An exposed phenylalanine, on a helix just past a proline and an arginine, is the landmark of this site on a carrier domain-containing protein from Pseudomonadota. The binder was a 119-residue nanobody, numbered here sequentially along the chain instead of by an antibody scheme. All structures and binding outcomes were computed, and none was measured.

Target: MKTETMLIQILESVIGVKKVTGDTRFLDIGGNSLNLVEVLKQIKAKTGVAPSPRLFFDKTRSTVAALSAEIDTLREMSSAAAPVAG

Starting nanobody: QVQLQESGGGLVQSGGSLRLSCAASRNISSLVIMGWYRQAPGNQRELVASIFDESITFYVDSVKGRFTISRDIAENTVYLQMNSLNPEDTAVYYCKGIEWRLGNLYEYWGKGTQVTVSS

Folding the sequences together gives this model.
């Protein structure tokens, strides 16, 4: 599943909206400090990473496309990182 | 670990005001989201208000215009100013904190403070 499609599904489920696209910003669809917690938890559960909460309130970096790109960057960094320490 | 301690609850008449405080046991710059929840007898614990950082707030409809959440990071404290209280606001009020640290979320709850609003 593409990261953008996954993020759209999470946002629609948690916030209770439809017609989320890559250009949609978190705050413009009813994103807030409460539902952000659940959104971040679901992203972490599905991808193993989570972007900074501050990005979700950024005027230019809080679009679905921008957040999805950040998730992809974090996943690539995570998969290339040193072995898990005990 | 962060310990959260609520204070400021008590008995107040309808129409009155109370200010709740939630003090953290250490510097809370990593607690990016703080909130107040309440639980009346026989009900589920419900959100009242939340704040991201120091300025981005959210309130449930039943308290909008009456309650104000604020945060003082320097004092490691979150406040809930409750005005125009009515008996339906009677509940145990809980502070919640969400810490973002090294890509992980950690949740902390206080032990609660009782608010009782008499008619």
């Amino acid at each position: 599943m593409k990261t953008e499609t996954m993020l759209i599904q999470i946002l629609e489920s948690v916030i209770g909206v439809k017609k989320v696209t890559g250009d949609t910003r978190f705050l413009d669809i009813g994103g807030n400090s409460l539902n952000l917690v659940e959104v971040l938890k679901q992203i972490k559960a599905k991808t193993g990473v989570a972007p900074s909460p501050r990005l979700f309130f950024d005027k230019t970096r809080s679009t679905v496309a921008a957040l999805s790109a950040e998730i992809d960057t974090l996943r690539e960094m995570s998969s290339a990182a040193a072995p898990v320490a005990g | 670990q962060v310990q959260l301690q609520e204070s400021g609850g008590g008995l107040v008449q309808s129409g009155g005001s109370l200010r709740l405080s939630c003090a953290a046991s250490r510097n809370i710059s990593s607690l990016v989201i703080m909130g107040w929840y309440r639980q009346a007898p026989g009900n589920q614990r419900e959100l009242v208000a939340s704040i991201f950082d120091e300025s981005i707030t959210f309130y449930v409809d039943s308290v909008k215009g009456r309650f104000t959440i604020s945060r003082d990071i320097a004092e490691n404290t979150v406040y809930l100013q409750m005005n125009s209280l009515n008996p339906e606001d009677t509940a145990v009020y809980y502070c919640k904190g969400i810490e973002w640290r090294l890509g992980n979320l950690y949740e902390y709850w206080g032990k609660g403070t009782q608010v009782t609003v008499s008619s």

In the starting model, CDR2 covered that phenylalanine, F57, and reached the target's N32, S33 and L34, while CDR3 lay along the helix from V37 to K44 and the loop after it. Below, replacements are always in the nanobody, and the residues they touch are the target's.

The first variant was I98T+G103D, in CDR3. I98 had rested on V37, and the backbone of G103 had hydrogen-bonded to K44. The thing to know about this pair is that it left the predicted interaction about the same, so the starting design remained the current lead. T98 only grazed V37, and D103 hardly reached K44 and A50, suggesting that neither original contact was essential.

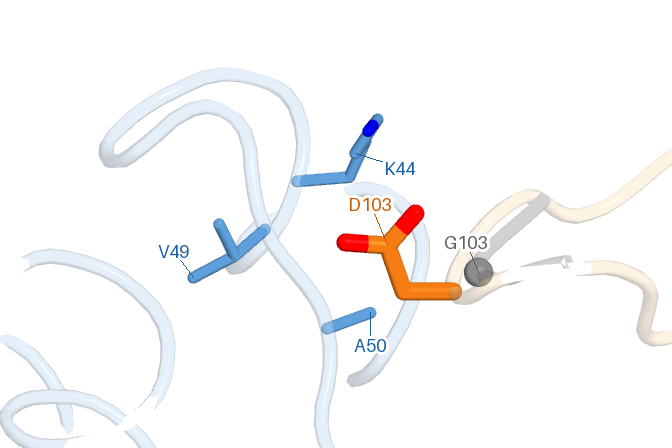
G103D beside target K44, V49 and A50, with the old side chain in gray, the new one in orange and target residues in blue. These views use one predicted model apiece and draw its polar contacts as dashes; the text follows the consensus of the predictions, so the two can differ.

I98V+N104D changed the same V37 contact, along with an asparagine hydrogen-bonded to K44. The calculation placed it level with the current lead, and it was not kept. V98 still leaned on V37 and D104 formed a salt bridge with K44. An exposed ion pair competes with water, which may be why it offered no evident gain.

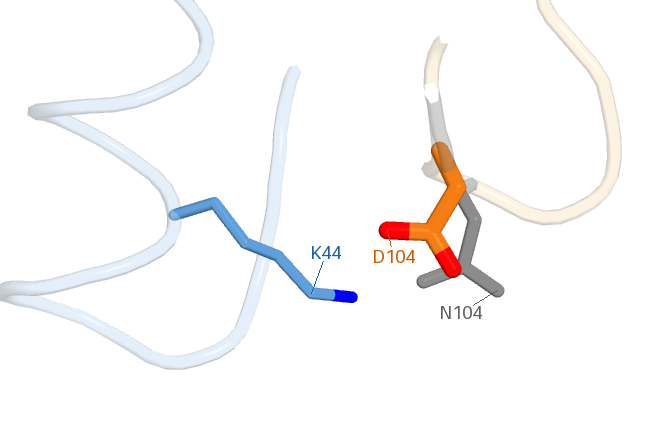
N104D beside target K44.

In CDR2, I51P+F52W replaced an isoleucine that brushed S33 and a phenylalanine seated against P53, R54 and F57. When these were introduced, predicted binding was greatly weakened, and no reliable pose emerged. Proline could have distorted the strand, or tryptophan could have been too bulky.

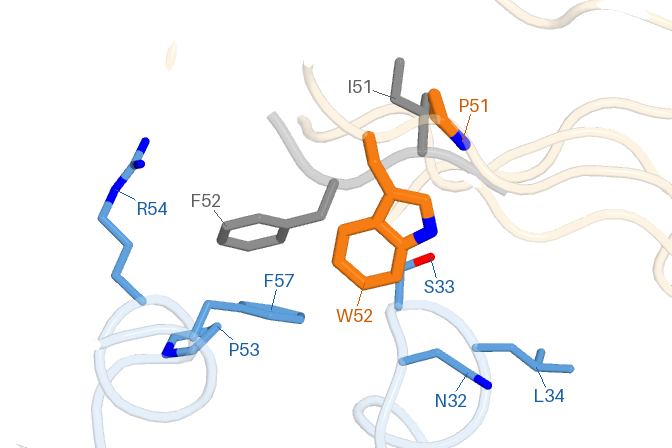
I51P+F52W laid onto the earlier design's pose, near target S33, P53, R54 and F57.

W100I+N104D exchanged the tryptophan spanning A50 through P53 and again altered the partner of K44. Affinity was predicted to decrease, and the binding geometry was uncertain. Since N104D had been tolerated alongside I98V, losing the broad indole surface was the likelier cause.

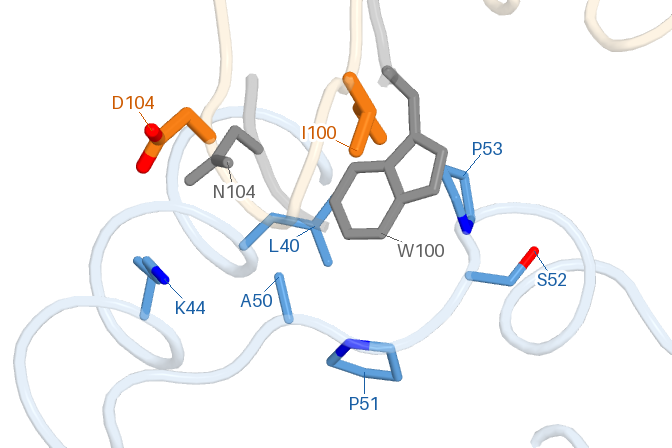
W100I+N104D with target L40, K44 and A50 through P53.

F52Y+E107W added a hydroxyl to the ring facing P53, R54 and F57, and replaced a glutamate salt-bridged to K41. Under these replacements, modelled binding was worse. The complex could not be placed with confidence, so a crowded hydroxyl and a lost charge pair both remained possible explanations.

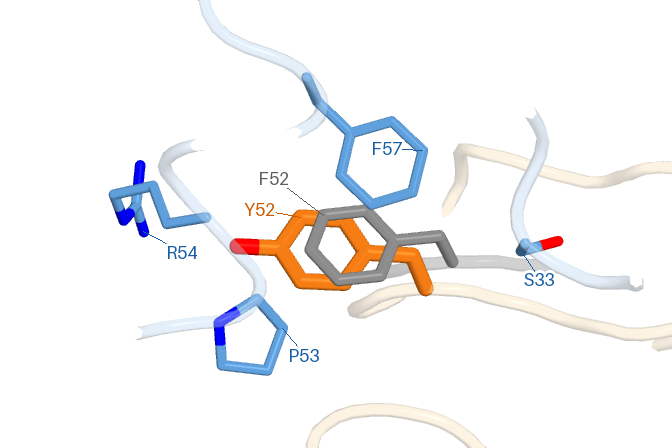
F52Y with target S33, P53, R54 and F57.

I98S+L105D put polar side chains where isoleucine had met V37 and leucine had met L40. Predicted binding deteriorated, leaving no dependable pose. Position 98 had already accepted smaller residues, so the stronger suspect was a charged aspartate facing the hydrophobic L40.

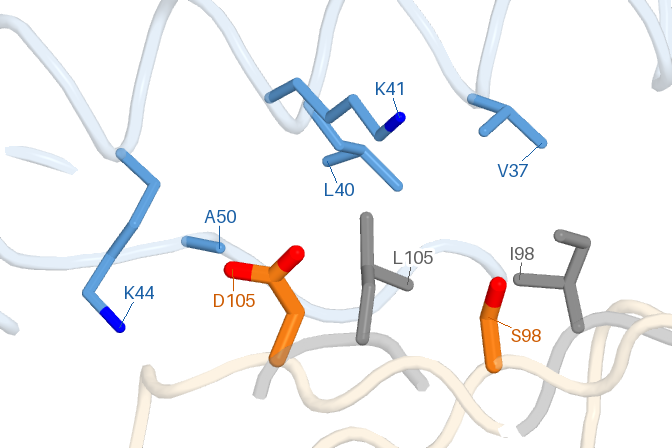
I98S+L105D with target V37, L40, K41, K44 and A50.

F52M+F58N replaced two CDR2 phenylalanines, the first lying against P53, R54 and F57 and the second against N32 and L34. This pair greatly strengthened the predicted interaction and became the current lead. Both new residues kept those partners, and N58 added hydrogen bonds to the side chain and backbone of S33. The nanobody's S50 also engaged that backbone, and its I33 reached P53. A small amide plausibly suited the polar loop better than a ring did, though the flexible methionine may have contributed too.

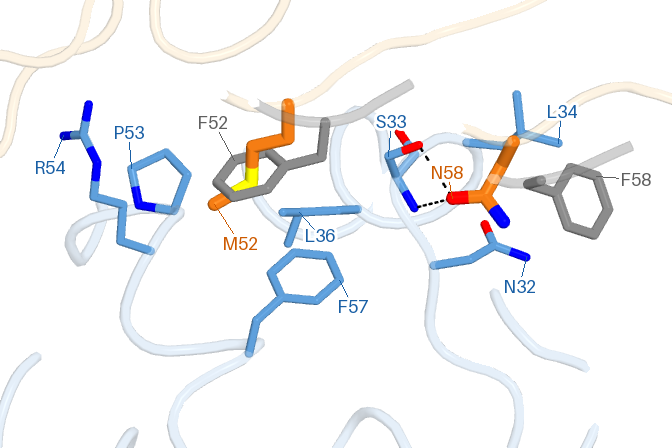
F52M+F58N with target N32, S33, L34, P53, R54 and F57.

Next came G103K+N104D. In the current lead, G103 shared a backbone hydrogen bond with A50, and N104 bonded to K44. The calculation placed this variant below the lead. K103 preserved the backbone bond and reached V49, L74 and S78, and D104 paired with K44, but the nanobody's I33 lost P53. The added contacts apparently did not repay that loss or the cost of replacing a flexible glycine.

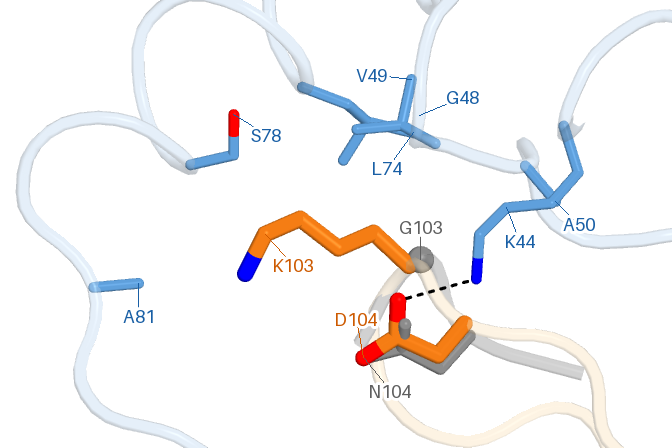
G103K+N104D with target K44, V49, A50, L74 and S78.

M52Q+T57Q changed the methionine on P53, R54 and F57 and a threonine at the fringe of S33. With both glutamines introduced, predicted binding fell sharply, and the model settled on no trustworthy pose. Glutamine is close to methionine in size, so its polarity against a largely hydrophobic patch was a likely problem, although T57Q was not tested alone.

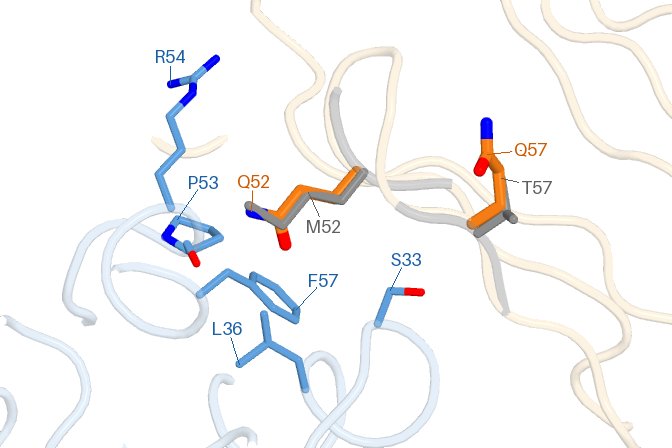
M52Q+T57Q with target S33, L36, P53, R54 and F57.

S50Y+D53F put aromatics in place of a serine hydrogen-bonded to S33 and an aspartate salt-bridged to R54. Affinity was expected to decrease. Y50 lay against S33, L34 and V37, and F53 against P53, R54 and F57, while the nanobody's M52 shifted from P53 and R54 toward S33 and L36. Extra bulk seemed a poor trade for specific polar bonds.

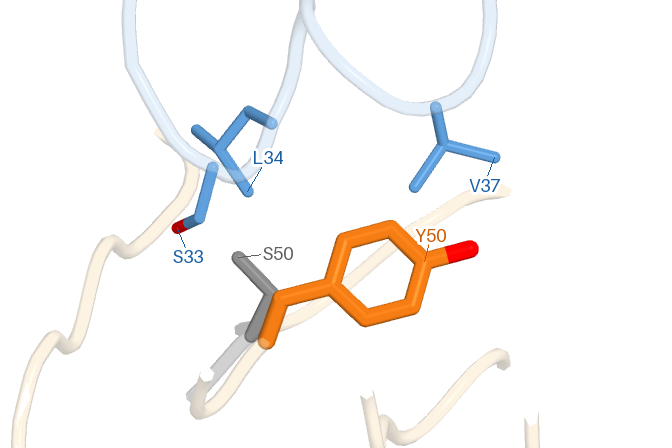
S50Y with target S33, L34 and V37.

M52L+E54D revisited the methionine on P53, R54 and F57 and shortened a glutamate with no persistent target contact. Under this pair, modelled binding was better, and it became the current lead. L52 sat on P53 and F57. The nanobody's S50 and N58 gained bonds from their backbones to S33, and S50 reached L34, though its I33 left V37. The less flexible leucine may have seated CDR2 more snugly, but an indirect effect of D54 could not be excluded.

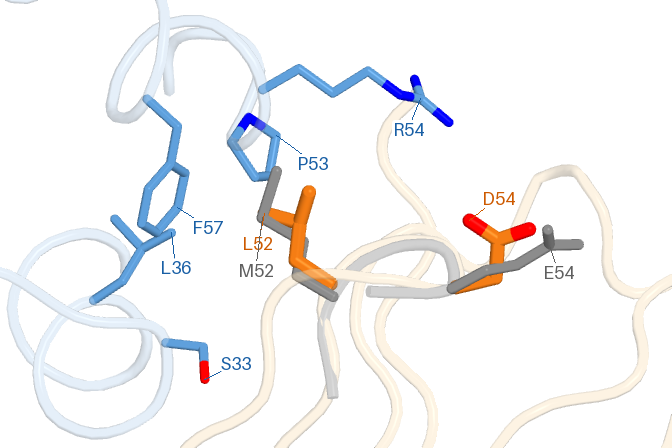
M52L+E54D with target S33, L36, P53, R54 and F57.

I51M+G103R altered the isoleucine skimming S33 and the glycine bonded to the backbone of A50. Predicted binding remained comparable, and the lead stood. M51 stayed marginal, while R103 kept the backbone bond and stretched across V49, L74, M77 and S78. As with lysine, reaching this outer patch brought no evident benefit.

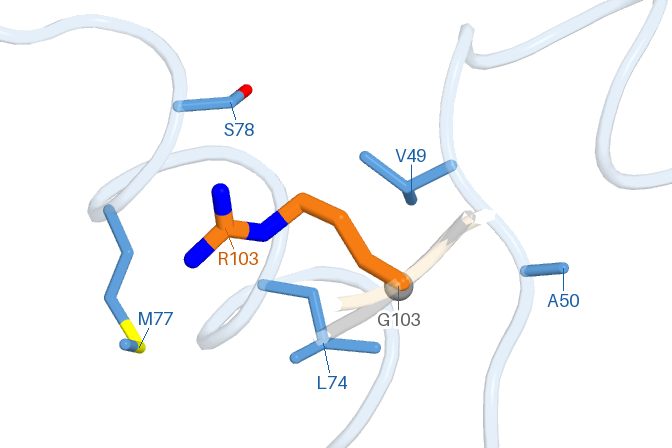
G103R with target V49, A50, L74, M77 and S78.

S29D+I51K placed charges at a CDR1 serine that just brushed R54 and at the isoleucine near S33. The pair strengthened the predicted interaction and was carried forward as the current lead. Both new residues touched the target as lightly as the old ones, so the contacts did not explain the gain. Longer-range attraction between D29 and the target's R54 was one possibility.

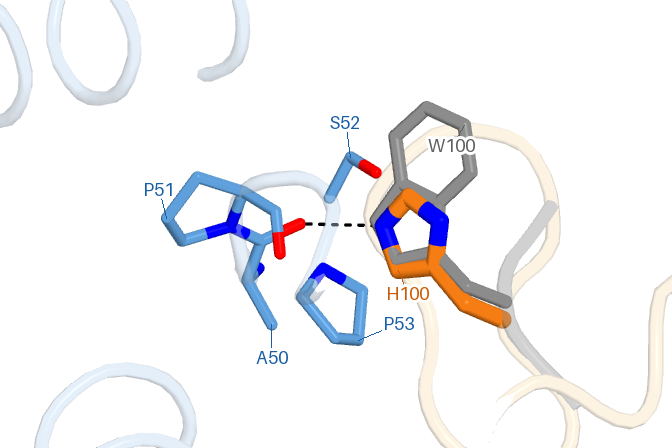
S29D, with no target residue close enough to be drawn.

S30I+N58F changed a serine with no stable contact and the asparagine that met N32 and L34 and bonded to S33. The calculation put it far below the current lead. I30 still had no steady partner. F58 retained N32 and L34 but made no hydrogen bonds to S33, and the nanobody's S50 lost its packing there. This supported the inference that the polar network around S33 mattered.

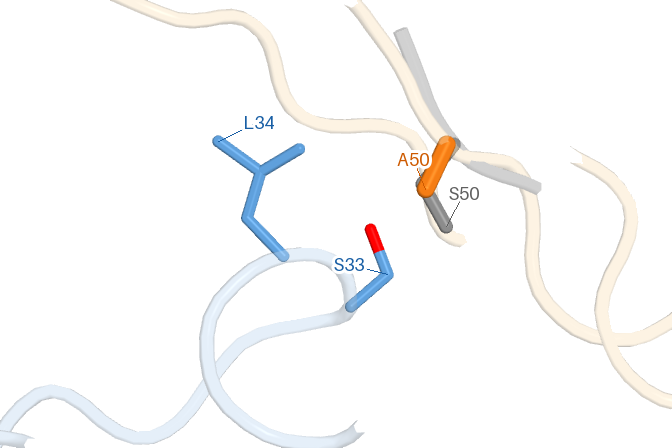
S50A with target S33 and L34.

T57L+L105Y replaced the threonine at the edge of S33 and the leucine resting on L40 and A50.

Correction on order: the S50A+D53S variant belongs directly after I51M+G103R, before S29D+I51K and S30I+N58F, and was compared with the lead carrying M52L+E54D. It trimmed the serine that engaged S33 and L34 and the aspartate paired with R54. Predicted binding deteriorated greatly. A50 of the nanobody kept its backbone bond to S33 but had no hydroxyl to offer, and S53 made only a hydrogen bond to R54. Losing either the hydroxyl or the salt bridge could have been responsible.

The later S29D+I51K lead therefore retained both S50 and D53.

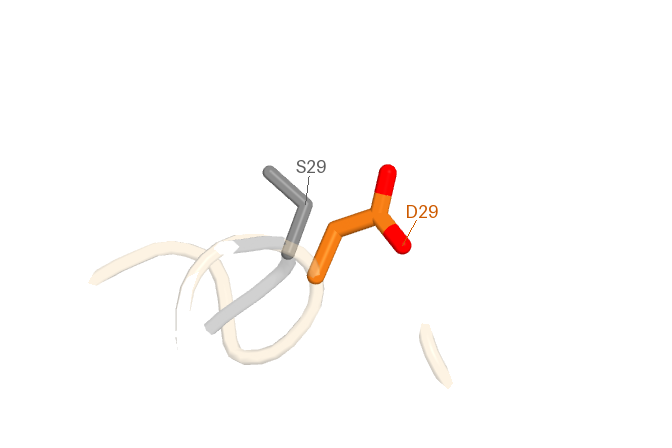
S29D in close-up.

That lead also retained N58, since S30I+N58F was dropped.

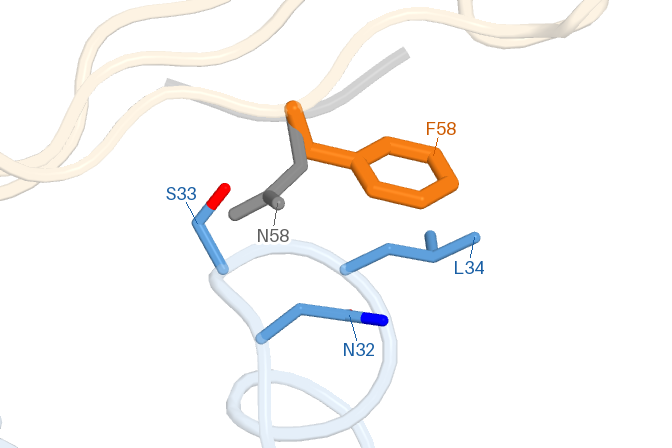
N58F with target N32, S33 and L34.

Returning to T57L+L105Y, made on the S29D+I51K lead, modelled binding was much worse. L57 remained peripheral and Y105 added contact with K44, but the nanobody's N58 lost the bond from its backbone to S33. Either replacement may have nudged the binder out of register.

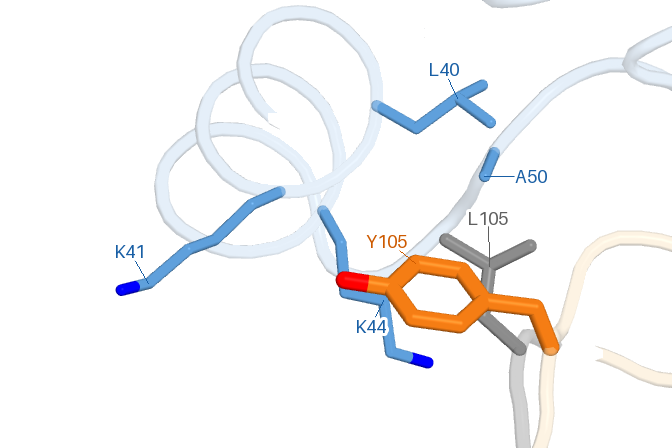
L105Y with target L40, K41, K44 and A50.

K51I+G103R changed the lysine grazing S33 and the glycine bonded to A50. Predicted binding deteriorated greatly. R103 again covered V49, L74, M77 and S78, and CDR1 gained contacts with L36, V37 and R54, but the nanobody's S50 lost L34 and its N58 lost a backbone bond to S33. Because G103R had been tolerated alongside I51M, removing K51 may have mattered, though the backgrounds differed.

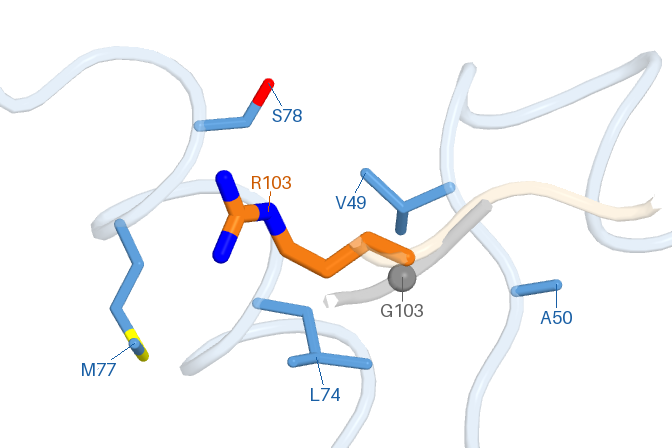
G103R with target V49, A50, L74, M77 and S78.

The best design carried S29D+I51K+F52L+E54D+F58N. It had a confidently modelled interface and was predicted to bind far better than the start.

Final nanobody: QVQLQESGGGLVQSGGSLRLSCAASRNIDSLVIMGWYRQAPGNQRELVASKLDDSITNYVDSVKGRFTISRDIAENTVYLQMNSLNPEDTAVYYCKGIEWRLGNLYEYWGKGTQVTVSS

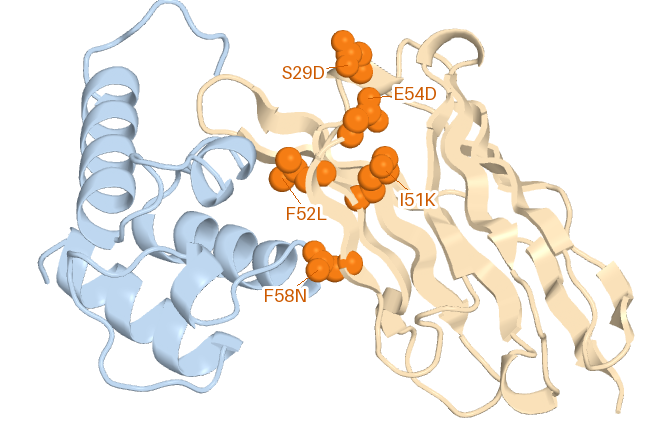
The whole final complex, with the target in pale blue, the binder in pale orange and side chains that differ from the start as orange spheres.

For this target, the predictions favored small polar residues, S50 and N58, bonding to the target's S33, with the framework's L47 against L34. They favored an aliphatic L52 on the P53, R54 and F57 patch, supported by I56, and an acidic D53 opposite R54. In CDR3, the preferred design kept a broad W100 over P51 through P53, L105 on L40 and A50, and G103 bonded to the backbone of A50, while positions 98 and 104 tolerated conservative replacements. D29 and K51 were favored as a pair, for unclear reasons. Since every variant changed two residues, the cautions are inferences: avoid aromatics at 50 and 58 (including histidine), larger or polar residues at 52, loss of the charge at 53, and charge or bulk at 105. The histidine caution comes from N58H+W100H, tried just before S50A+D53S on the same lead, which replaced the partners of S33 and of P51 through P53 and weakened predicted binding: H100 kept the tryptophan's contacts, but H58 lost the hydrogen bonds to S33.